Client: The target is the omega subunit of bacterial DNA-directed RNA polymerase, from Pseudomonadota, and the binder is an antibody Fv.

Target sequence: MARITVEDCLEHIENRFDLTLAATYRAREIAQGHEPRVDINRDKPTVIALREIAEEKTGLEMLRKVPV

Starting design: VH: QVQLVQSGGEVKKPGASVKVSCKASGYDFEDHSISWVRQAPGQGLEWMGWIIVLFDLANYEQKFQGRVTMTTDTSTGTAYMELRSLTSDDTAVYYCAREGVFKGGKPVFNGLDVWGQGTTVTVSS VL: DIQLTQSPDSLAVSLGERATINCKSSQSLYFSRYKKNYLAWYQQKPGQPPKLLIYWASTRASGVPDRFSGSGSGTDFTLTISSLQAEDVAVYYCQQLGSDDFTFGGGTKVDIK

Predicted complex (target, then binder):
């Protein structure tokens, strides 16, 4: 599998701060049992979250959520 | 005590590769990123790239793309930087440095607060 | 890419006098969501790695004497050493961490006059 690049993610989220925050919130949701939006491929929730962002399945809407 | 300890200096011929290690201790390795910064003799600091450990997400300065690979081994708390196709222009001291990405579960991004001691790479024919 | 221009390239300051170093960014480093300017200052003495002095433009890193202060916002930033000491002879660098590609300023050498 090719490594997810920052370029893939930053096409959809403007900066690394927003990216890190969005990916963290989404990874937490996945770890809590929410349905992934991409194939799991035995990846960790953190990698799944990045893959979702790179594929435009998850984005800036995560920044409006209250942290767990 | 928080520290980054780098592998020893190396002498290389043009066309070869070098892989520098950076062993982290005294902190939660996955809460930080690692940047690699080099300094040629008598010159300023040149950022080469960073890797956010938790996400295994690397970003490289354009001039190094295709020649550099940055990785981590979370089981040992070690970061690696490999630079390929060396030329004499690559003679420099290479530093690893960390930046806080998380503190108490919140993103922080508070600058490169701990630096390794540096690894001198000399490229000569 | 964000360009950083430091000025001056070098300066000589008498002991106990004020040293002022400027850093200008080609793009704003202020992020309103986080209410921060992502600009850091480093000190580097001969034969040593750089040492973080200031992050977020104006926050002193742990253990840094209070004679070091950072100020500015957006594109214009200043490092001030309010009373220069002998141990402050070094090269000082600004760094932007606001984009995905970090950039260092060219450095400012501070010497005792």
């Amino acid at each position: 599998m090719a490594r997810i690049t920052v370029e893939d993610c930053l096409e959809h989220i403007e900066n690394r701060f927003d990216l890190t925050l969005a990916a963290t919130y989404r990874a937490r949701e996945i770890a809590q049992g929410h349905e992934p939006r991409v194939d799991i491929n035995r990846d960790k929730p953190t990698v799944i979250a990045l893959r979702e962002i790179a594929e435009e399945k998850t984005g800036l809407e995560m920044l409006r959520k209250v942290p767990v | 005590q928080v520290q980054l300890v780098q592998s020893g200096g190396e002498v290389k011929k043009p066309g070869a590769s070098v892989k520098v290690s950076c062993k982290a201790s005294g902190y939660d390795f996955e809460d930080h990123s690692i940047s690699w910064v080099r300094q040629a003799p008598g010159q300023g600091l040149e950022w080469m790239g960073w890797i956010i450990v938790l996400f295994d997400l690397a970003n490289y300065e354009q001039k190094f793309q295709g020649r550099v690979t940055m990785t981590t081994d979370t089981s040992t708390g070690t970061a690696y930087m490999e630079l390929r196709s060396l030329t004499s222009d690559d003679t420099a001291v290479y530093y690893c440095a960390r930046e806080g990405v998380f503190k108490g579960g919140k993103p922080v991004f508070n600058g490169l607060d701990v630096w390794g001691q540096g690894t001198t790479v000399t490229v000569s024919s | 890419d964000i360009q950083l221009t430091q000025s001056p390239d070098s300066l000589a300051v008498s002991l106990g006098e004020r040293a002022t170093i400027n850093c200008k960014s080609s793009q704003s480093l202020y992020f309103s969501r986080y209410k921060k300017n992502y600009l850091a200052w480093y000190q580097q003495k001969p034969g040593q790695p750089p040492k973080l002095l200031i992050y977020w433009a104006s926050t002193r890193a742990s253990g840094v004497p209070d004679r070091f202060s950072g100020s500015g916002s957006g594109t214009d930033f200043t490092l001030t050493i309010s009373s220069l000491q002998a141990e402050d002879v070094a090269v000082y660098y600004c760094q932007q961490l606001g984009s995905d590609d970090f950039t260092f300023g060219g450095g400012t050498k501070v010497d005792i006059k």

Where is the site?

Consultant: It covers the target's N-terminal region and helical surface, including R3, V6, R16, F17, D18, L21, T46 and L50. Target residues have no prefix, while H: and L: mark the binder's heavy and light chains, each numbered sequentially. All structures and effects here are computed, and none is confirmed by experiment.

Client: The first variant has H:W50→M, H:G105→E and L:R33→K. What happens?

Consultant: Predicted binding is essentially unchanged, so the starting design remains the running best. Methionine gives up the tryptophan's contacts with V6 and R16. Lysine keeps the salt bridge to D18 but loses L63, and H:105 only grazes R28 either way. These losses appear tolerable together.

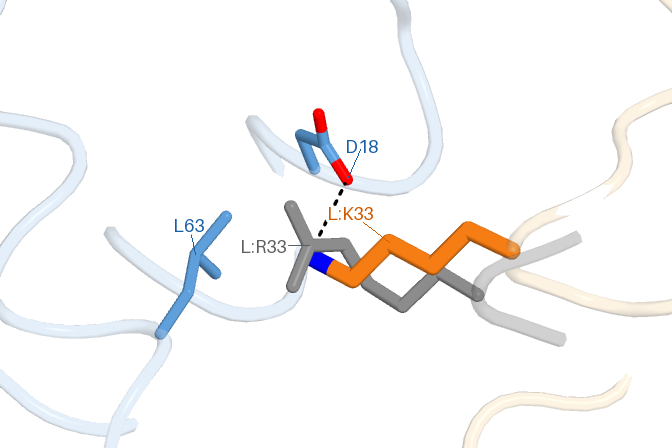
L:R33→K beside target D18 and L63, with the old side chain gray, the new one orange and target residues blue. Here and below, any dashes link polar atoms that lie close in one sampled model; a bond that most other predictions lack is treated as absent in the text.

Client: What about H:F55→L with L:D100→N?

Consultant: Predicted binding is greatly improved, and this becomes the running best. In CDR-H2, leucine still meets T20, A23 and T46, though not L50. In CDR-L3, asparagine stays against L10 and adds hydrogen bonds to the backbone of E14 and R16. Unlike aspartate, its amide can donate to backbone carbonyls. That may explain the gain, although neither mutation is tested alone.

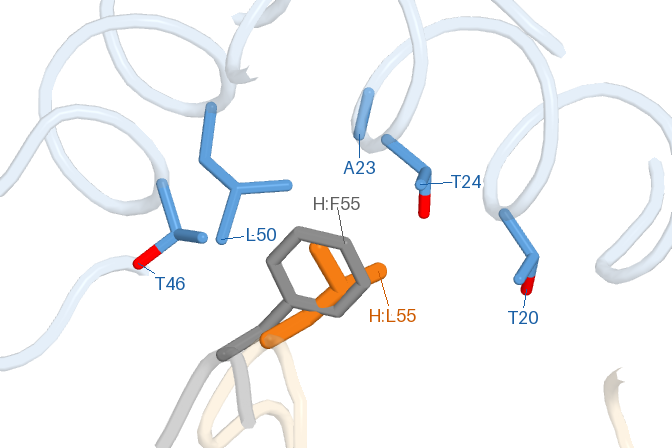
H:F55→L with target T20, A23, T24, T46 and L50.

Client: And H:F102→Q, H:G104→P and L:F31→L?

Consultant: Computed binding goes up, and these mutations join the running best. Glutamine in CDR-H3 drops the ring's contacts with T20, L21 and T24, H:104 has no lasting contact before or after, and L:31 now only brushes N15 and F17. Elsewhere, H:W50 picks up V6, H:I52 picks up R16 and H:L54 picks up T46. Proline might stiffen the loop, but the mutated residues' contacts don't explain the gain.

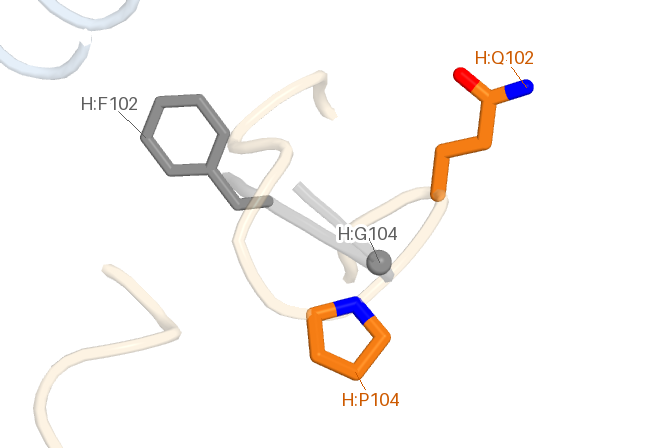
H:F102→Q and H:G104→P, with the old binder laid onto the new pose and no target residue close enough to draw.

Client: What do H:A58→L and L:Y34→W do?

Consultant: They are predicted to be strongly deleterious. Tryptophan in CDR-L1 keeps the tyrosine's contacts with F17 and L21 and a hydrogen bond to D18, but loses the bond to the D18 backbone. H:58 stays marginal, near V6 and now R3. The larger ring may fit less precisely, though the leucine could also be responsible.

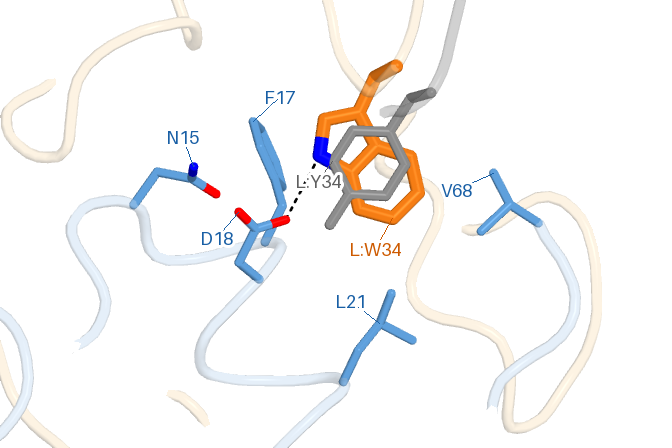
L:Y34→W with target N15, F17, D18, L21 and V68.

Client: How about H:G100→N, H:F109→S and L:N100→Y?

Consultant: Predicted binding is much weaker. Tyrosine spreads over V6, L10, E14, N15, R16 and L19, and its backbone partners are I13 and N15 in place of E14 and R16. Serine still touches F17 with far less surface than phenylalanine, and H:100 remains out of contact. A broader footprint at one position does not guarantee a better interface.

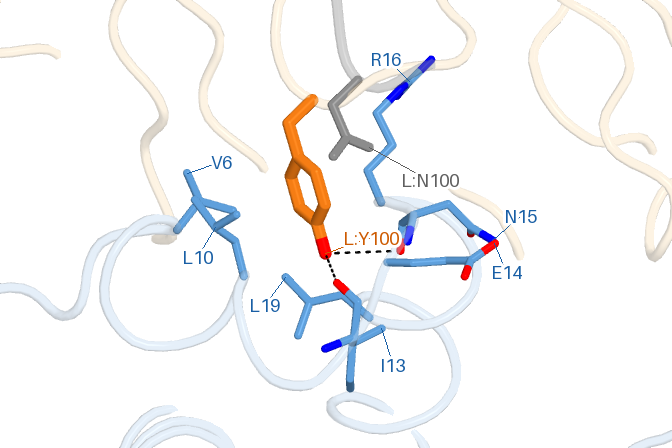
L:N100→Y with target V6, L10, I13, E14, N15, R16 and L19.

Client: Suppose we take H:I52→Q and L:F102→L.

Consultant: The pair is expected to reduce affinity. Glutamine trades the isoleucine's contact with R16 for a hydrogen bond to T20. Leucine hardly reaches R16, whereas the phenylalanine lies against both R16 and F17. The new bond probably cannot replace that enclosure of the arginine.

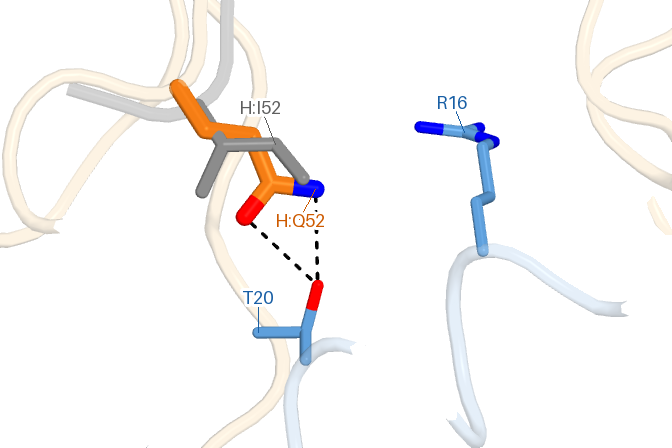
H:I52→Q with target R16 and T20.

Client: What follows from H:D56→A, H:L57→E and L:N100→H?

Consultant: Computed binding goes down sharply, and the complex is too uncertain for its new contacts to be read. In the running best, H:D56 pairs with R3, H:L57 rests against T5, V6 and L50, and L:N100 bonds to the target backbone. Removing a salt bridge while putting charge on a largely hydrophobic patch is a plausible cause.

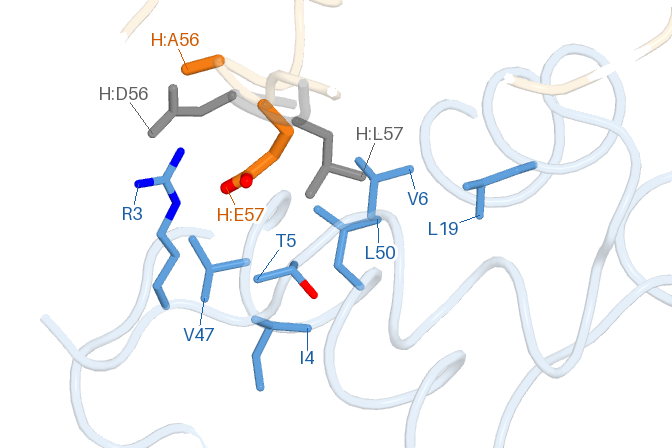
H:L57→E and H:D56→A with target R3, I4, T5, V6, L19, V47 and L50.

Client: And H:K106→V, L:G98→A and L:F102→E?

Consultant: Predicted binding is greatly reduced. Glutamate forms a salt bridge with R16, but the ring's packing against R16 and F17 disappears, as do the contacts of H:S33 and H:I52 with R16. H:106 stays clear of the target, and L:98 still only skims N15. Since H:E99 already pairs with R16, another acid may be worth less than the ring.

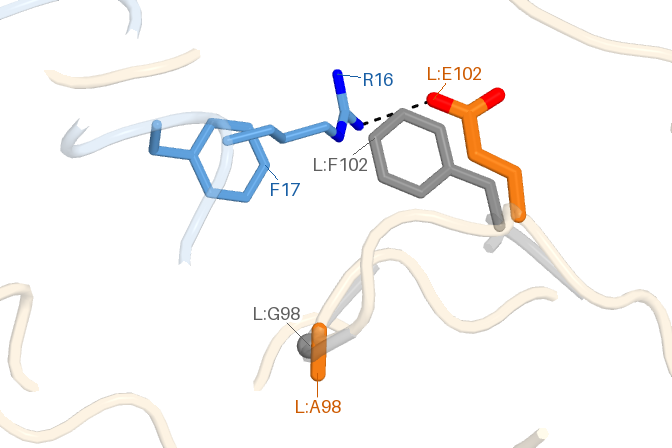
L:F102→E and L:G98→A with target R16 and F17.

Client: What about H:F109→H with L:F102→Q?

Consultant: This combination is predicted to be deleterious. Both phenylalanines contact F17, and neither replacement does. Glutamine also keeps only a faint touch on R16. The exposed ring of F17 seems to prefer nonpolar neighbours.

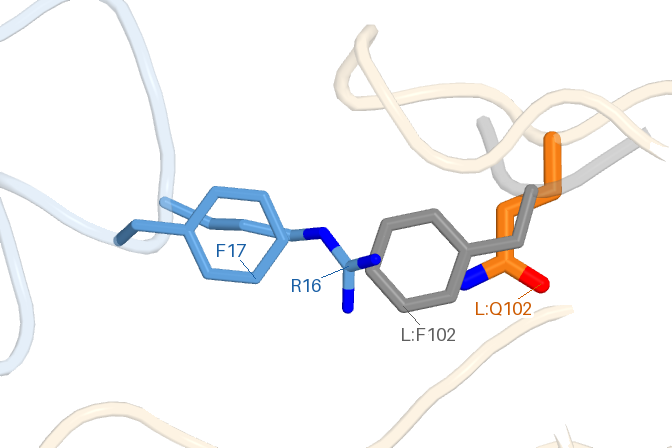
L:F102→Q with target R16 and F17.

Client: How does the design fare with L:L31→F, L:Y34→T and L:N100→R?

Consultant: Computed binding falls a long way. The restored phenylalanine meets N15, but threonine loses the tyrosine's hold on F17, D18 and L21. Arginine keeps L10 and gains a salt bridge to E7, while giving up the backbone bonds to E14 and R16. The new charge pair apparently cannot cover these losses.

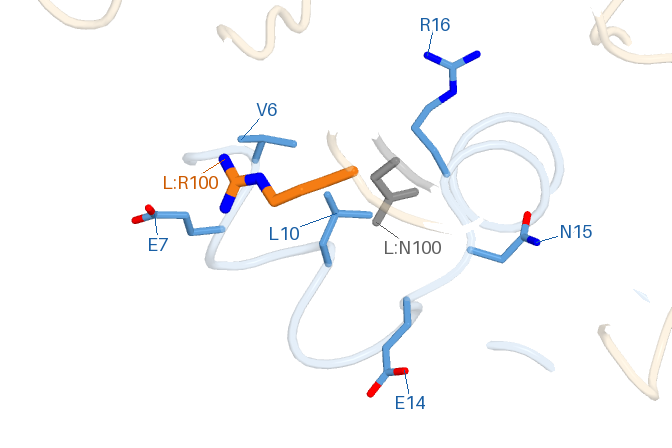
L:N100→R with target V6, E7, L10, E14, N15 and R16.

Client: What happens with H:S33→W, H:L54→Q and H:F109→L?

Consultant: They are expected to reduce affinity substantially. Tryptophan in CDR-H1 replaces the serine's hydrogen bond to R16 with bulk against R16 and T20. Glutamine keeps T24 but loses T46, and both H:109 and L:F102 lose F17. Crowding near R16 and thinner cover on F17 could each contribute.

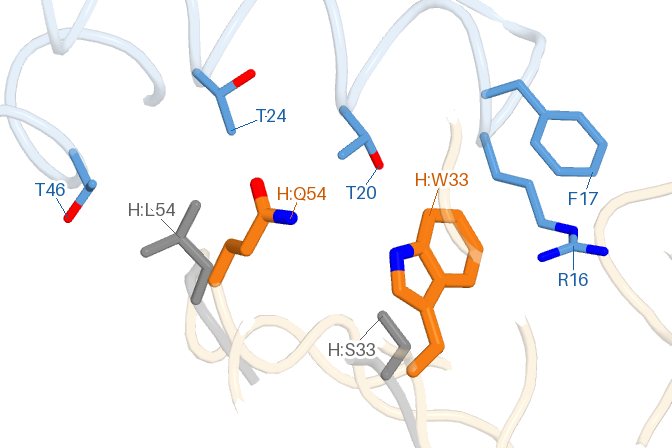
H:L54→Q and H:S33→W with target R16, F17, T20, T24 and T46.

Client: And H:E99→V, L:L97→A and L:F102→Y?

Consultant: Predicted binding is far weaker. Valine removes the salt bridge to R16, and L:97 stays at the fringe of F17. Tyrosine, though only a hydroxyl larger than phenylalanine, loses R16 and scarcely meets F17. Leaving R16 without its counter-charge is a likely cost, but it is not isolated.

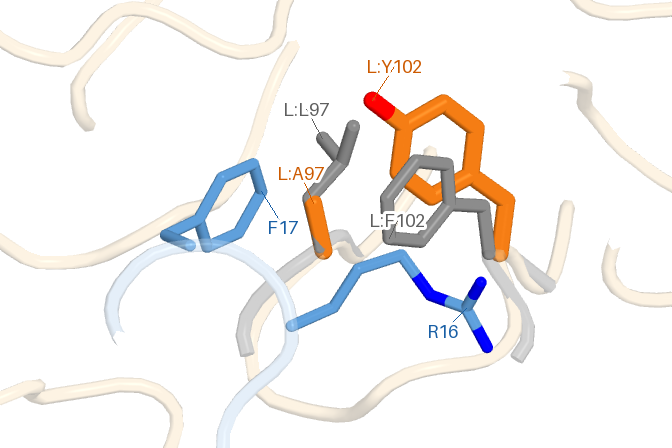
L:F102→Y and L:L97→A with target R16 and F17.

Client: What do H:I52→L, H:L55→F and L:Y38→F give?

Consultant: They are predicted to be roughly neutral, and the running best stays. H:52 still contacts R16, and L:38 keeps F17 without its hydroxyl. Phenylalanine at H:55 retains the leucine's current contacts with A23, T46 and L50 and adds T24. Since this reversal is tolerated, L:D100→N looks the likelier source of the earlier large gain, though the surrounding sequence differs.

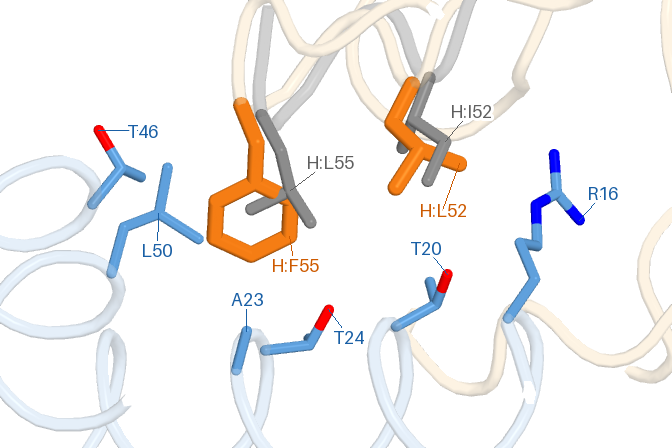
H:L55→F and H:I52→L with target R16, T20, A23, T24, T46 and L50.

Client: How about H:W50→Y, H:L54→F and L:Y34→L?

Consultant: Computed binding goes down. H:50 keeps R16 but loses V6, and H:54 still meets T24 and T46. Leucine at L:34 makes none of the tyrosine's contacts, and L:N100 loses its backbone bonds too. These light-chain losses are the more probable cause.

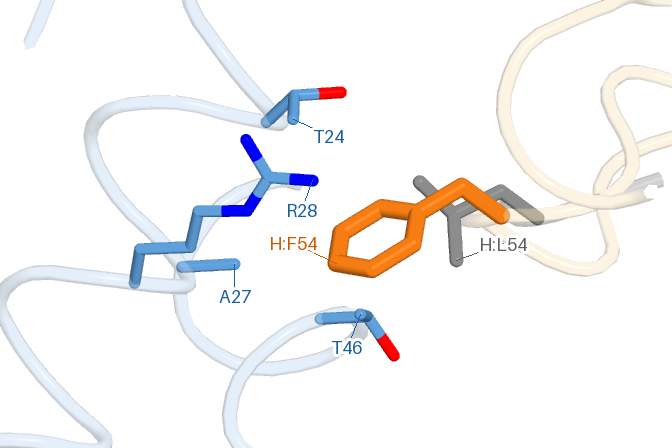
H:L54→F with target T24, A27, R28 and T46.

Client: And L:Y34→F with L:L97→D?

Consultant: Predicted binding is reduced by a large margin. Phenylalanine keeps F17 but loses L21 and the hydrogen bonds to D18. L:97, previously just grazing F17, now bonds to R16 through its backbone, while H:S33 and H:I52 lose R16. The tyrosine hydroxyl seems valuable, although the added charge may share the blame.

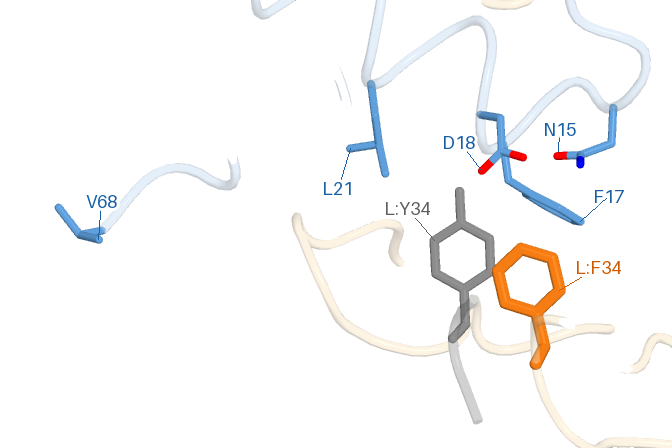
L:Y34→F with target N15, F17, D18, L21 and V68.

Client: Which design is best overall?

Consultant: The one carrying H:F55→L, H:F102→Q, H:G104→P, L:F31→L and L:D100→N. Its predicted binding is much stronger than the start's, with a confidently modelled interface.

Final design: VH: QVQLVQSGGEVKKPGASVKVSCKASGYDFEDHSISWVRQAPGQGLEWMGWIIVLLDLANYEQKFQGRVTMTTDTSTGTAYMELRSLTSDDTAVYYCAREGVQKPGKPVFNGLDVWGQGTTVTVSS VL: DIQLTQSPDSLAVSLGERATINCKSSQSLYLSRYKKNYLAWYQQKPGQPPKLLIYWASTRASGVPDRFSGSGSGTDFTLTISSLQAEDVAVYYCQQLGSNDFTFGGGTKVDIK

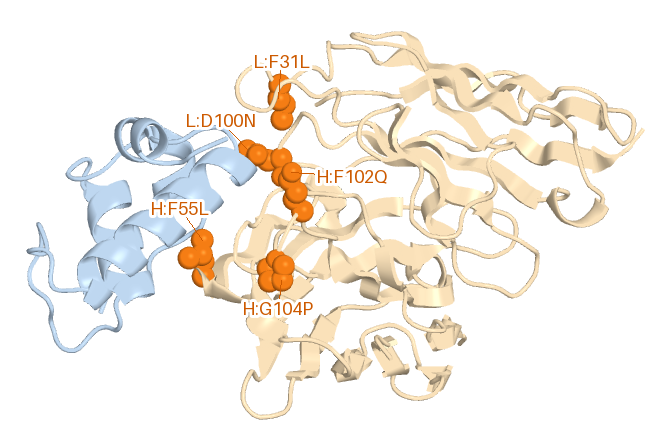
The whole final complex, with the target pale blue, the binder pale orange and side chains that differ from the start as orange spheres.

Client: So what does this target want from a binder?

Consultant: The predictions favor a close fit around R16, F17 and D18, with the caveat that every variant combines mutations. For R16, they favor an acid at H:99, a small hydrogen-bonding residue at H:33 and an aliphatic one at H:52. F17 suits phenylalanine at L:102 and H:109 and an aromatic ring at L:38. D18 suits tyrosine at L:34 and a positive charge at L:33, while asparagine at L:100 engages the nearby backbone.

In CDR-H2, they favor hydrophobic residues at H:54, H:55 and H:57 against T24, T46, L50 and V6, with aspartate at H:56 facing R3. They argue against replacing L:Y34 or L:F102, even conservatively, against bulkier residues at L:100, and against trading nonpolar packing or backbone hydrogen bonds for a new salt bridge.